A tyrosine on one of the target's helices is the landmark of this site, offering an aromatic ring to lean on and a hydroxyl for hydrogen bonding amid many acidic side chains. The target is a Knr4/Smi1-like domain-containing protein from Hahella, possibly a single domain of it. Every structure and every verdict on binding here comes from computer prediction, not measurement.

Target sequence: MKVGKYELPKEIDSLIESGIWPLTDDQEFAQHEKMLIEKSMLSRVVIDEAKIYFYKPPFLNAKKRIEYGDDIVLSKFDSNENIDPEKLIILGDFGAGSDSFWGVYYKDELSAPIVIKEKWNENGKRLGWVELFSNFSELCELLEK

Starting binder sequence: LREVRFREVRRRVRRFQARFGGRRRGRGATRGELERAHRELRAVIDAELVRKIAEIRASDATGEEKEEMIALAEEIRNRFARKVDHTFRRALAQ

Co-folded model of the target and the binder:
């Protein structure tokens, strides 16, 4: 599966085939009742968020989302951040469909992507984008349980 | 219009969260008021998606652009619906 020139992690195709990754609105909303990652496991790696949601395909990079008028995504990119919205494929958000996203980031075209998320301090101030995992397989290990 | 903006929905969701989403704020409203407001807001969110899809389909965008914009509109609707449902469930639990 590709988004623009970037090949998505093959694990996403496998998770879709196994029925873990959501394909429908009903499957996506089922995460209201039970997250795909157990809360105890999530809290060990993501301390500033209570929930994680995985979006159904099709996926878009952040640049396309901005071009189509997603003002919330637009607000996540200012002139002092070194994150290129074309290289960020947003795959989900945190909490209650919050204004806090996560996705895969392609530092360069030929490398496997890292997983990044928005970071917030204890006062609710946005601190920008940070690396959550160095590779997508680390995220997938949480989903298998 | 080649945009998938949900400005009216965003304002209504923010108002709903302000009224019902604070600590102890849900206790200042009856269960019936909360349930009615939730049901009405979800209907507004769903109706806006229907309107946006119709606008996108009527636009001069390419078939590929239309598919992408519809998918994004569905995603944005889902983000707002999840926000509203989360606030609603927390307010019910108080």
């Amino acid at each position: 599966m590709k988004v623009g020139k970037y090949e998505l992690p093959k694990e996403i195709d496998s998770l879709i085939e196994s029925g873990i990754w959501p394909l429908t609105d009903d499957q996506e909303f089922a995460q209201h009742e039970k997250m795909l990652i157990e809360k105890s496991m999530l809290s060990r790696v993501v301390i500033d968020e209570a929930k994680i949601y995985f979006y159904k395909p099709p996926f878009l990079n952040a640049k396309k989302r901005i071009e189509y008028g997603d003002d919330i995504v637009l607000s996540k990119f200012d002139s002092n951040e070194n994150i290129d919205p074309e290289k960020l494929i947003i795959l989900g958000d945190f909490g209650a469909g919050s204004d806090s996203f996560w996705g895969v980031y392609y530092k360069d075209e030929l490398s496997a992507p890292i997983v990044i998320k928005e970071k917030w301090n204890e006062n609710g101030k946005r601190l920008g984008w940070v690396e959550l995992f160095s590779n997508f397989s680390e995220l997938c290990e949480l989903l298998e349980k | 219009l080649r945009e998938v903006r949900f400005r009216e929905v965003r304002r209504r969701v923010r108002r709903f969260q302000a009224r019902f989403g604070g600590r102890r704020r849900g206790r200042g409203a009856t269960r019936g008021e909360l349930e009615r407001a939730h049901r009405e807001l979800r209907a507004v969110i769903d109706a806006e998606l229907v309107r946006k899809i119709a606008e996108i389909r009527a636009s001069d965008a390419t078939g590929e652009e239309k598919e992408e914009m519809i998918a994004l509109a569905e995603e944005i609707r889902n983000r707002f619906a999840r926000k509203v449902d989360h606030t609603f469930r927390r307010a019910l639990a108080q």

This 94-residue minibinder meets the target with its third helix and a loop near its N-terminus. Each mutant is built on the baseline, the top-ranking design at that point, and compared with it.

What happens on changing binder arginine 77 to glutamate? The arginine, in the third helix, forms a salt bridge with target Asp25. Predicted affinity is about the same, and the baseline stays. Glu77 finds no lasting partner, and the nearby link from binder Glu74 to target Lys56 also goes, suggesting that these charge pairs contribute little.

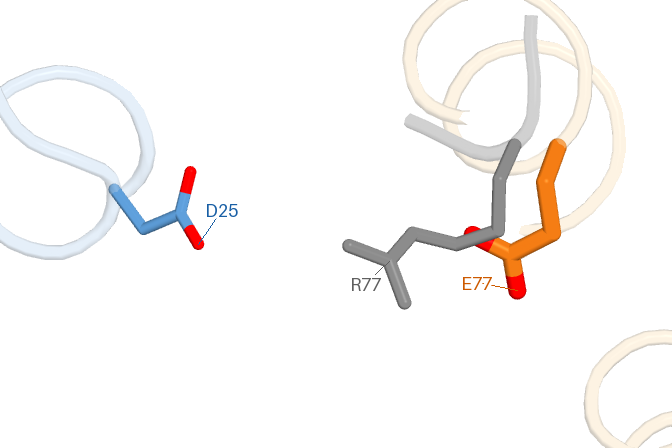
Arginine 77 to glutamate near target Asp25, with the old side chain gray, the new one orange and target residues blue. Only one of the repeated predictions is pictured each time, with dashes for its possible hydrogen bonds; the description keeps to bonds found in a majority of the models.

How does binder arginine 82 to serine fare? The arginine pairs with target Glu28 and Asp93 and lies against Phe29, His32, Tyr53 and Gly97. The mutant ranks level with the baseline and is set aside. Ser82 hydrogen-bonds to target His32 and touches Ala96, while binder Lys83 gains a bond to the backbone of target Gly97. These may compensate, or the arginine may matter less than it appears to.

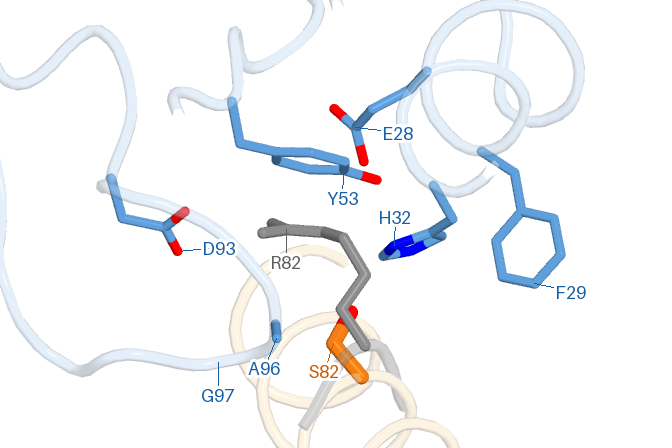
Arginine 82 to serine, with target Glu28, Phe29, His32, Tyr53 and Asp93.

What about binder arginine 5 to threonine together with arginine 82 to methionine? Arg5, in the loop, touches target Gly69 and pairs with Asp71, while Arg82 sits between target Glu28 and Asp93. The predicted effect is neutral, so neither is kept. Thr5 hardly reaches the target, and Met82 rests against target Phe29, His32, Tyr53 and Ala96. A flexible nonpolar chain plausibly stands in for the arginine's stem among these rings.

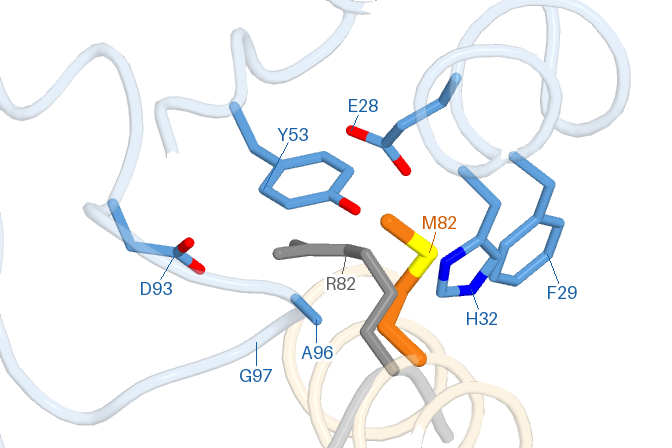
Arginine 82 to methionine, with target Phe29, His32, Tyr53 and Ala96.

What follows from binder isoleucine 76 to histidine plus alanine 81 to valine? In the third helix, Ile76 touches target Asp70 and Ala81 touches target Phe29. Predicted binding is essentially unchanged, as is the baseline. Val81 still meets the phenylalanine. His76 hydrogen-bonds to target Asp70, but binder Arg79 loses its salt bridge there, so one polar contact may simply replace another.

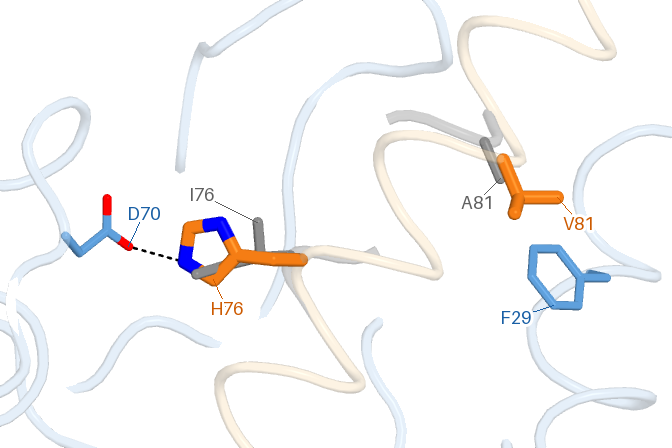
Isoleucine 76 to histidine and alanine 81 to valine, with target Phe29 and Asp70.

And binder alanine 81 to phenylalanine with arginine 82 to methionine? Both original residues lie against target Phe29, the arginine also making its salt bridges. This mutant ties with the baseline and is not kept. Phe81 touches the same ring without finding further partners, and Met82 sits as it did earlier. Extra nonpolar bulk here seems tolerated but unrewarded.

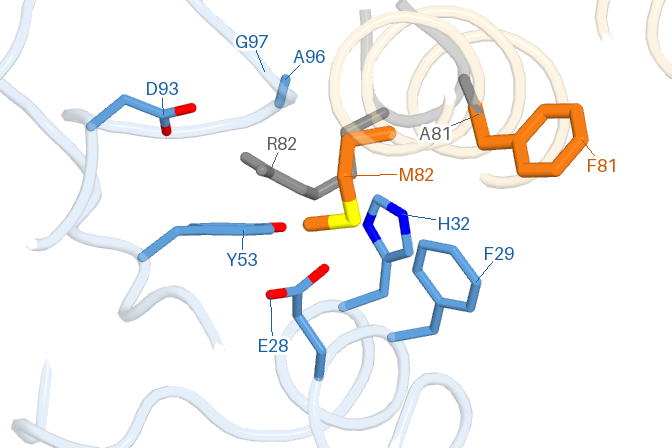
Alanine 81 to phenylalanine and arginine 82 to methionine, with target Phe29, His32 and Tyr53.

What does binder arginine 79 to leucine do? The arginine pairs with target Asp70 and lies against Phe101, though it is close to the like charge of target Arg65. The mutant is predicted to bind worse and is dropped. Leu79 only grazes target Arg65 and Asp70, and the binder shifts, its loop losing hold on target Tyr68, Gly69 and Asp71. The arginine's reach and charge probably help set the binder's position.

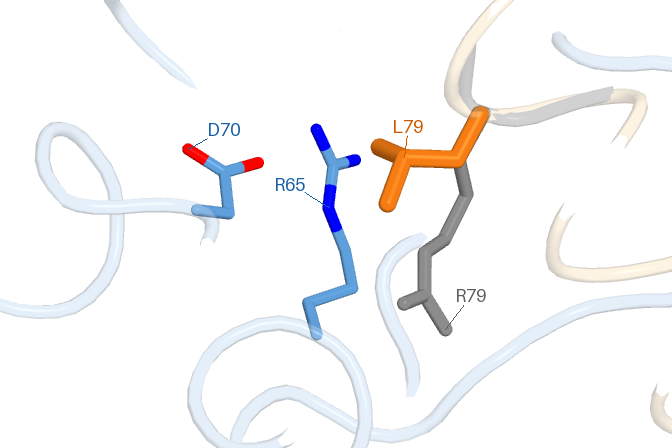
Arginine 79 to leucine near target Arg65 and Asp70, with the old binder laid onto the new pose.

How do binder glutamate 65 to asparagine and glutamate 68 to aspartate work out? Both are in the third helix, where Glu65 just brushes target Tyr68. Glu68 hydrogen-bonds to that tyrosine, lies against it and Leu60, and pairs with target Lys64. Predicted affinity is lower, and the baseline stands. Asn65 gains a hydrogen bond to the tyrosine, while Asp68 loses that bond but keeps the other contacts. The shorter reach at 68 may be responsible, though neither mutation is tested alone.

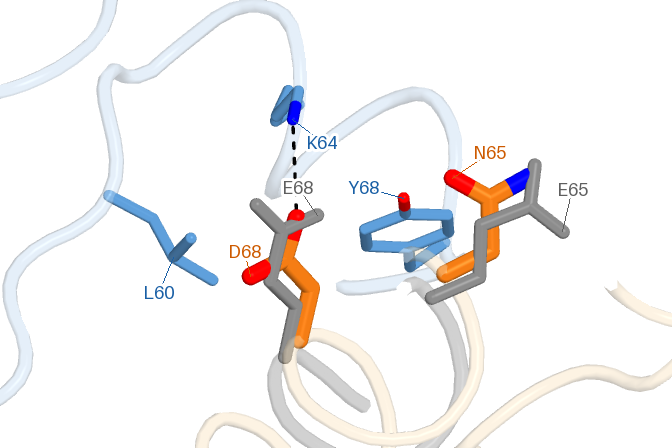
Glutamate 65 to asparagine and glutamate 68 to aspartate, with target Leu60, Lys64 and Tyr68.

What comes of binder leucine 72 to threonine with arginine 89 to lysine? Leu72 nestles against target Arg65 and Tyr68. Farther along the helix, Arg89 touches target His32 and pairs with Glu33. The mutant ranks far worse and is discarded. The prediction settles on no reliable arrangement, so new contacts cannot be read. Trading a nonpolar leucine for a small polar residue is the more drastic change and the likelier cause, but the lysine cannot be cleared.

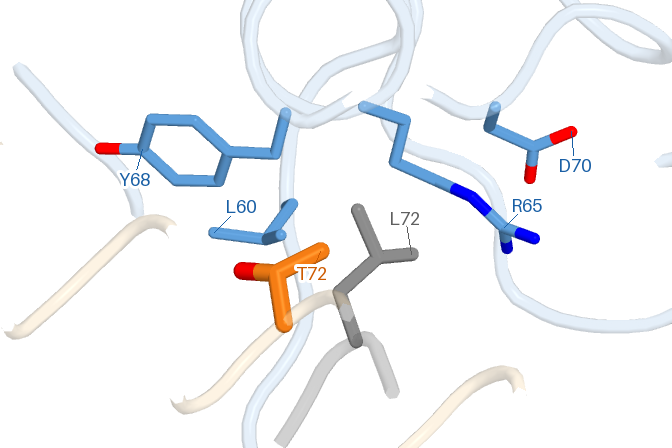
Leucine 72 to threonine, with target Leu60, Arg65, Tyr68 and Asp70.

What if binder glutamate 68 to aspartate comes with lysine 83 to arginine? Glu68 bonds to target Tyr68, while Lys83 lies along the target loop from Ala96 to Ser98 and pairs with Asp99. The predicted effect is negative, so both are left behind. Arg83 keeps the salt bridge and bonds to the backbone of target Gly97. Asp68 again misses the hydrogen bond to the tyrosine, which strengthens the suspicion that it is too short.

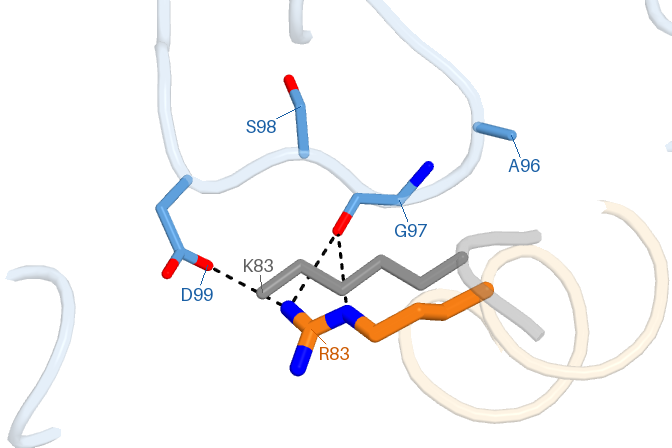
Lysine 83 to arginine, with target Ala96, Gly97, Ser98 and Asp99.

How does binder leucine 72 to methionine compare? The leucine sits against target Arg65 and Tyr68. This mutant is predicted to bind worse, leaving the baseline in place. Met72 keeps those neighbors and also reaches target Leu60 and Asp70, so the contacts do not explain the decline. Perhaps leucine's branched, less flexible shape fits more snugly.

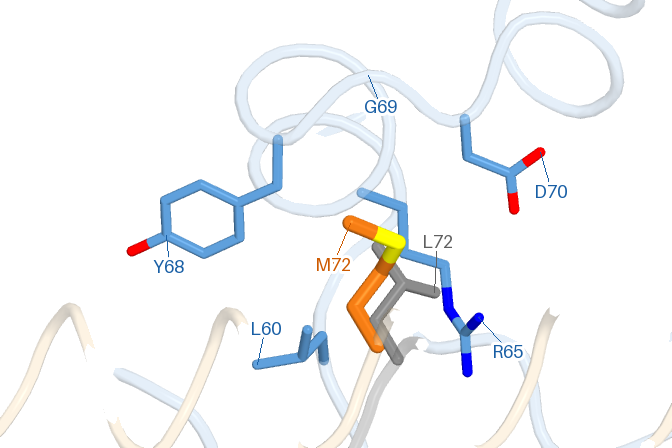
Leucine 72 to methionine, with target Leu60, Arg65, Tyr68 and Asp70.

What is the effect of binder arginine 10 to tyrosine? From the first helix, the arginine only skims target Asp71 and Ile72. Predicted affinity holds steady, and the mutation is not adopted. Tyr10 makes no consistent contact, as might be expected at the fringe of the interface.

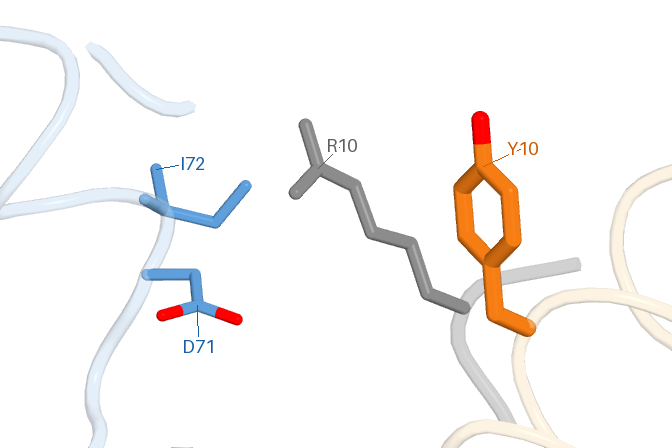
Arginine 10 to tyrosine, with target Asp71 and Ile72.

What about binder glutamate 3 to leucine with glutamate 68 to glutamine? Glu3, in the loop, brushes target Tyr68, and Glu68 contacts that tyrosine, Leu60 and Lys64. The mutant is predicted to bind better and becomes the baseline. Leu3 forms a backbone-to-backbone hydrogen bond with the tyrosine. Gln68 gives up the salt bridge to target Lys64 but keeps glutamate's length, its hydrogen bond and its other contacts. Shedding negative charge near an acidic surface may help, although the credit cannot be divided.

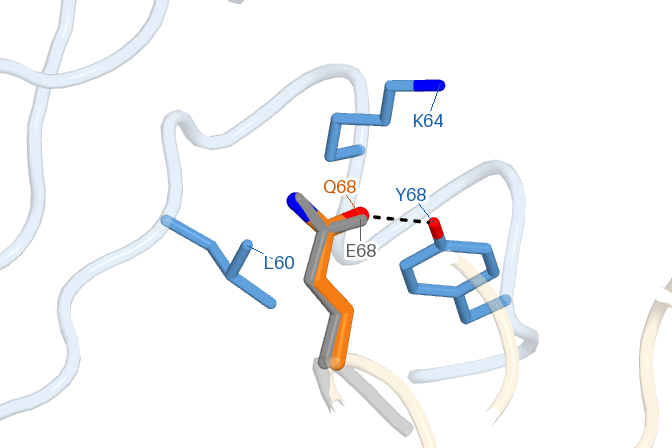
Glutamate 68 to glutamine, with target Leu60, Lys64 and Tyr68.

What happens with binder glutamine 68 to tryptophan plus glutamate 75 to tyrosine? Gln68 bonds to target Tyr68, and in this baseline Glu75 touches target Tyr55 and pairs with Arg65. Predicted affinity is much lower, and the pair is rejected. Both new rings touch the target, but the hydrogen bond and salt bridge vanish, as does binder Leu3's backbone bond. Lost polar contacts, crowding or both could account for the fall.

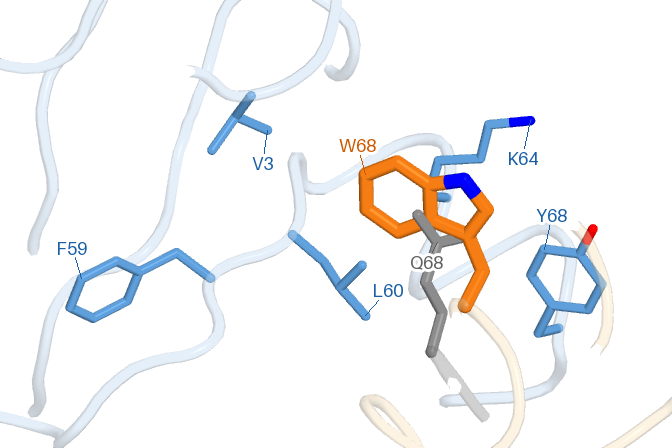
Glutamine 68 to tryptophan, with target Leu60, Lys64 and Tyr68.

Where does binder leucine 3 to phenylalanine lead? The leucine meets target Tyr68 through its backbone. The mutant ranks about the same, so Leu3 stays. Phe3 makes the same bond, and the loop gains some contact with target Gly69, Asp70 and Asp71. A backbone interaction can plausibly accommodate either side chain.

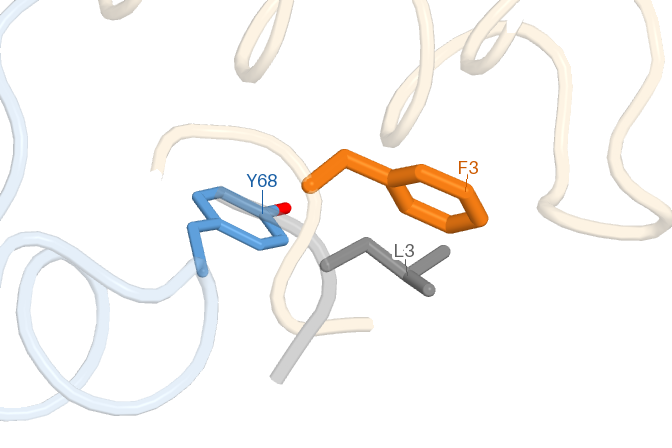
Leucine 3 to phenylalanine, with target Tyr68.

How do binder glutamine 68 to glutamate and glutamate 75 to proline fare? Gln68 lies against target Leu60 and Tyr68, and Glu75 against target Tyr55 and Arg65. The predicted effect is negative, and the baseline holds. Glu68 keeps the hydrogen bond and regains target Lys64, while Pro75 has no regular partner. Proline removes a salt bridge and tends to distort helices, though the restored charge at 68 may also cost something.

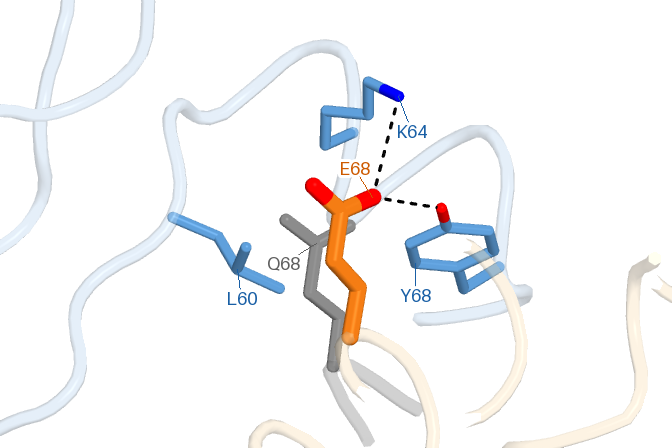
Glutamine 68 to glutamate, with target Leu60, Lys64 and Tyr68.

What does binder glutamate 67 to tyrosine bring? This third-helix glutamate has no lasting contact with the target. Predicted affinity is higher, and Tyr67 joins Leu3 and Gln68 in the baseline. Its ring rests on target Pro58. Elsewhere, binder Ala71 gains a backbone hydrogen bond to target Lys56, and binder Asp85 meets target His32. Aromatic rings pair well with proline, so the gain probably reflects this added surface, perhaps helped by the loss of another negative charge.

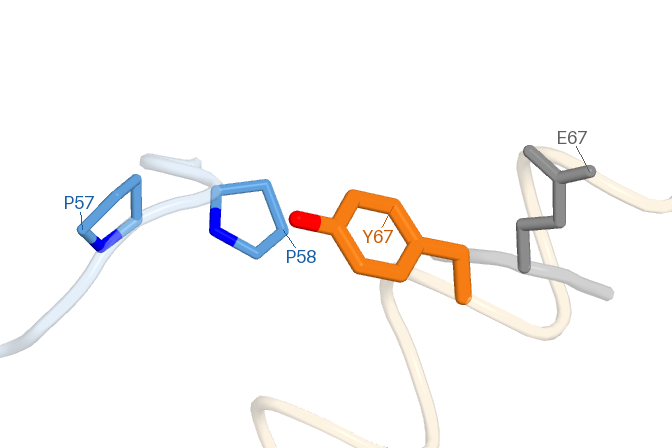
Glutamate 67 to tyrosine, with target Pro57 and Pro58.

And binder arginine 2 to aspartate with glutamine 68 to asparagine? Arg2, in the loop, lightly touches target Glu67, Tyr68 and Gly69, while Gln68 contacts target Leu60 and Tyr68. The mutant ranks worse and is not carried forward. Asp2 just grazes target Gly69. Asn68 keeps Leu60 but loses the tyrosine altogether, echoing the short reach of aspartate at this position. A new negative charge near the target's acidic residues may also contribute.

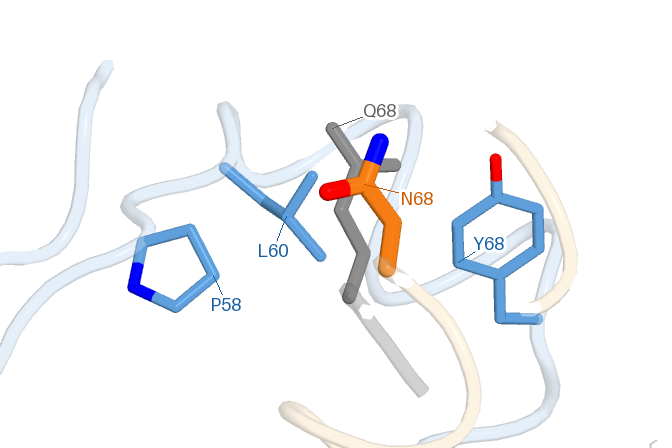
Glutamine 68 to asparagine, with target Pro58, Leu60 and Tyr68.

What results from binder asparagine 78 to methionine? Here the asparagine, in the third helix, hydrogen-bonds to target Asp25 and Glu28 and touches Phe29. The mutant is predicted to bind worse, so Asn78 remains. Met78 keeps only the phenylalanine contact, and binder Ala71 and Glu74 lose their links to target Lys56. A nonpolar side chain probably serves the neighboring carboxylates poorly.

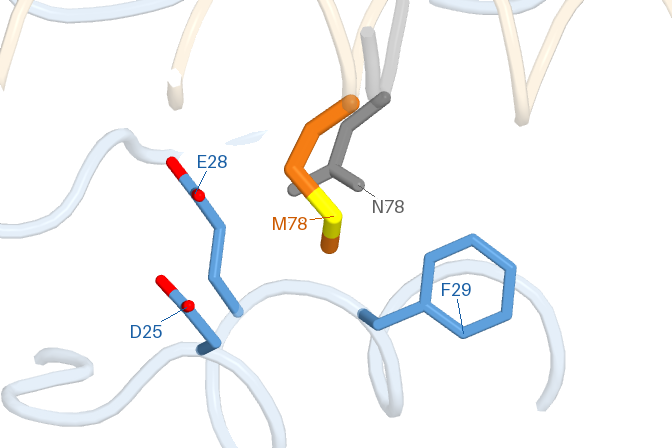
Asparagine 78 to methionine, with target Asp25, Glu28 and Phe29.

The best design overall carries glutamate 3 to leucine, glutamate 67 to tyrosine and glutamate 68 to glutamine. It is predicted to bind better than the starting binder, and its interface is modelled with confidence.

Final binder sequence: LRLVRFREVRRRVRRFQARFGGRRRGRGATRGELERAHRELRAVIDAELVRKIAEIRASDATGEEKYQMIALAEEIRNRFARKVDHTFRRALAQ

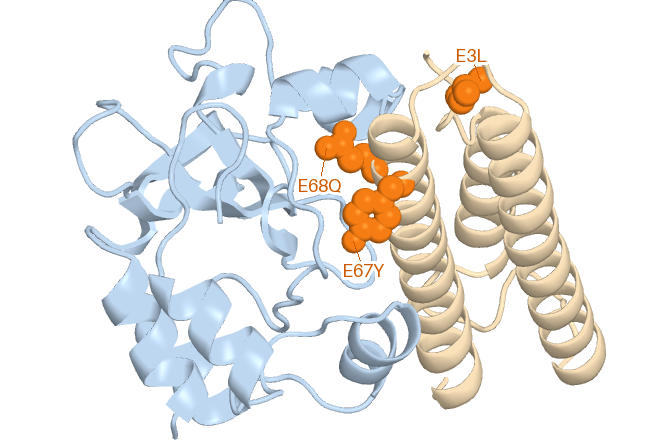
The final complex, with the target pale blue, the binder pale orange and side chains that differ from the start as orange spheres.

The predictions favor a binder that surrounds target Tyr68, with backbone hydrogen bonds from its loop, a leucine at position 72, and a glutamine at 68 long enough to hydrogen-bond to it. They also favor an aromatic ring at binder position 67 against target Pro58. Farther along the helix, the preferred partners are polar: Asn78 for target Asp25 and Glu28, Arg79 for target Asp70, and probably Glu75 for target Arg65. Binder positions 10, 77 and 82 appear tolerant, as do 5, 76 and 81 in the combinations tried.

The predictions argue against methionine at binder position 72 or 78 and leucine at 79. On the weaker evidence of paired mutations, they also discourage short or very bulky side chains at 68, threonine at 72, and tyrosine or proline at 75.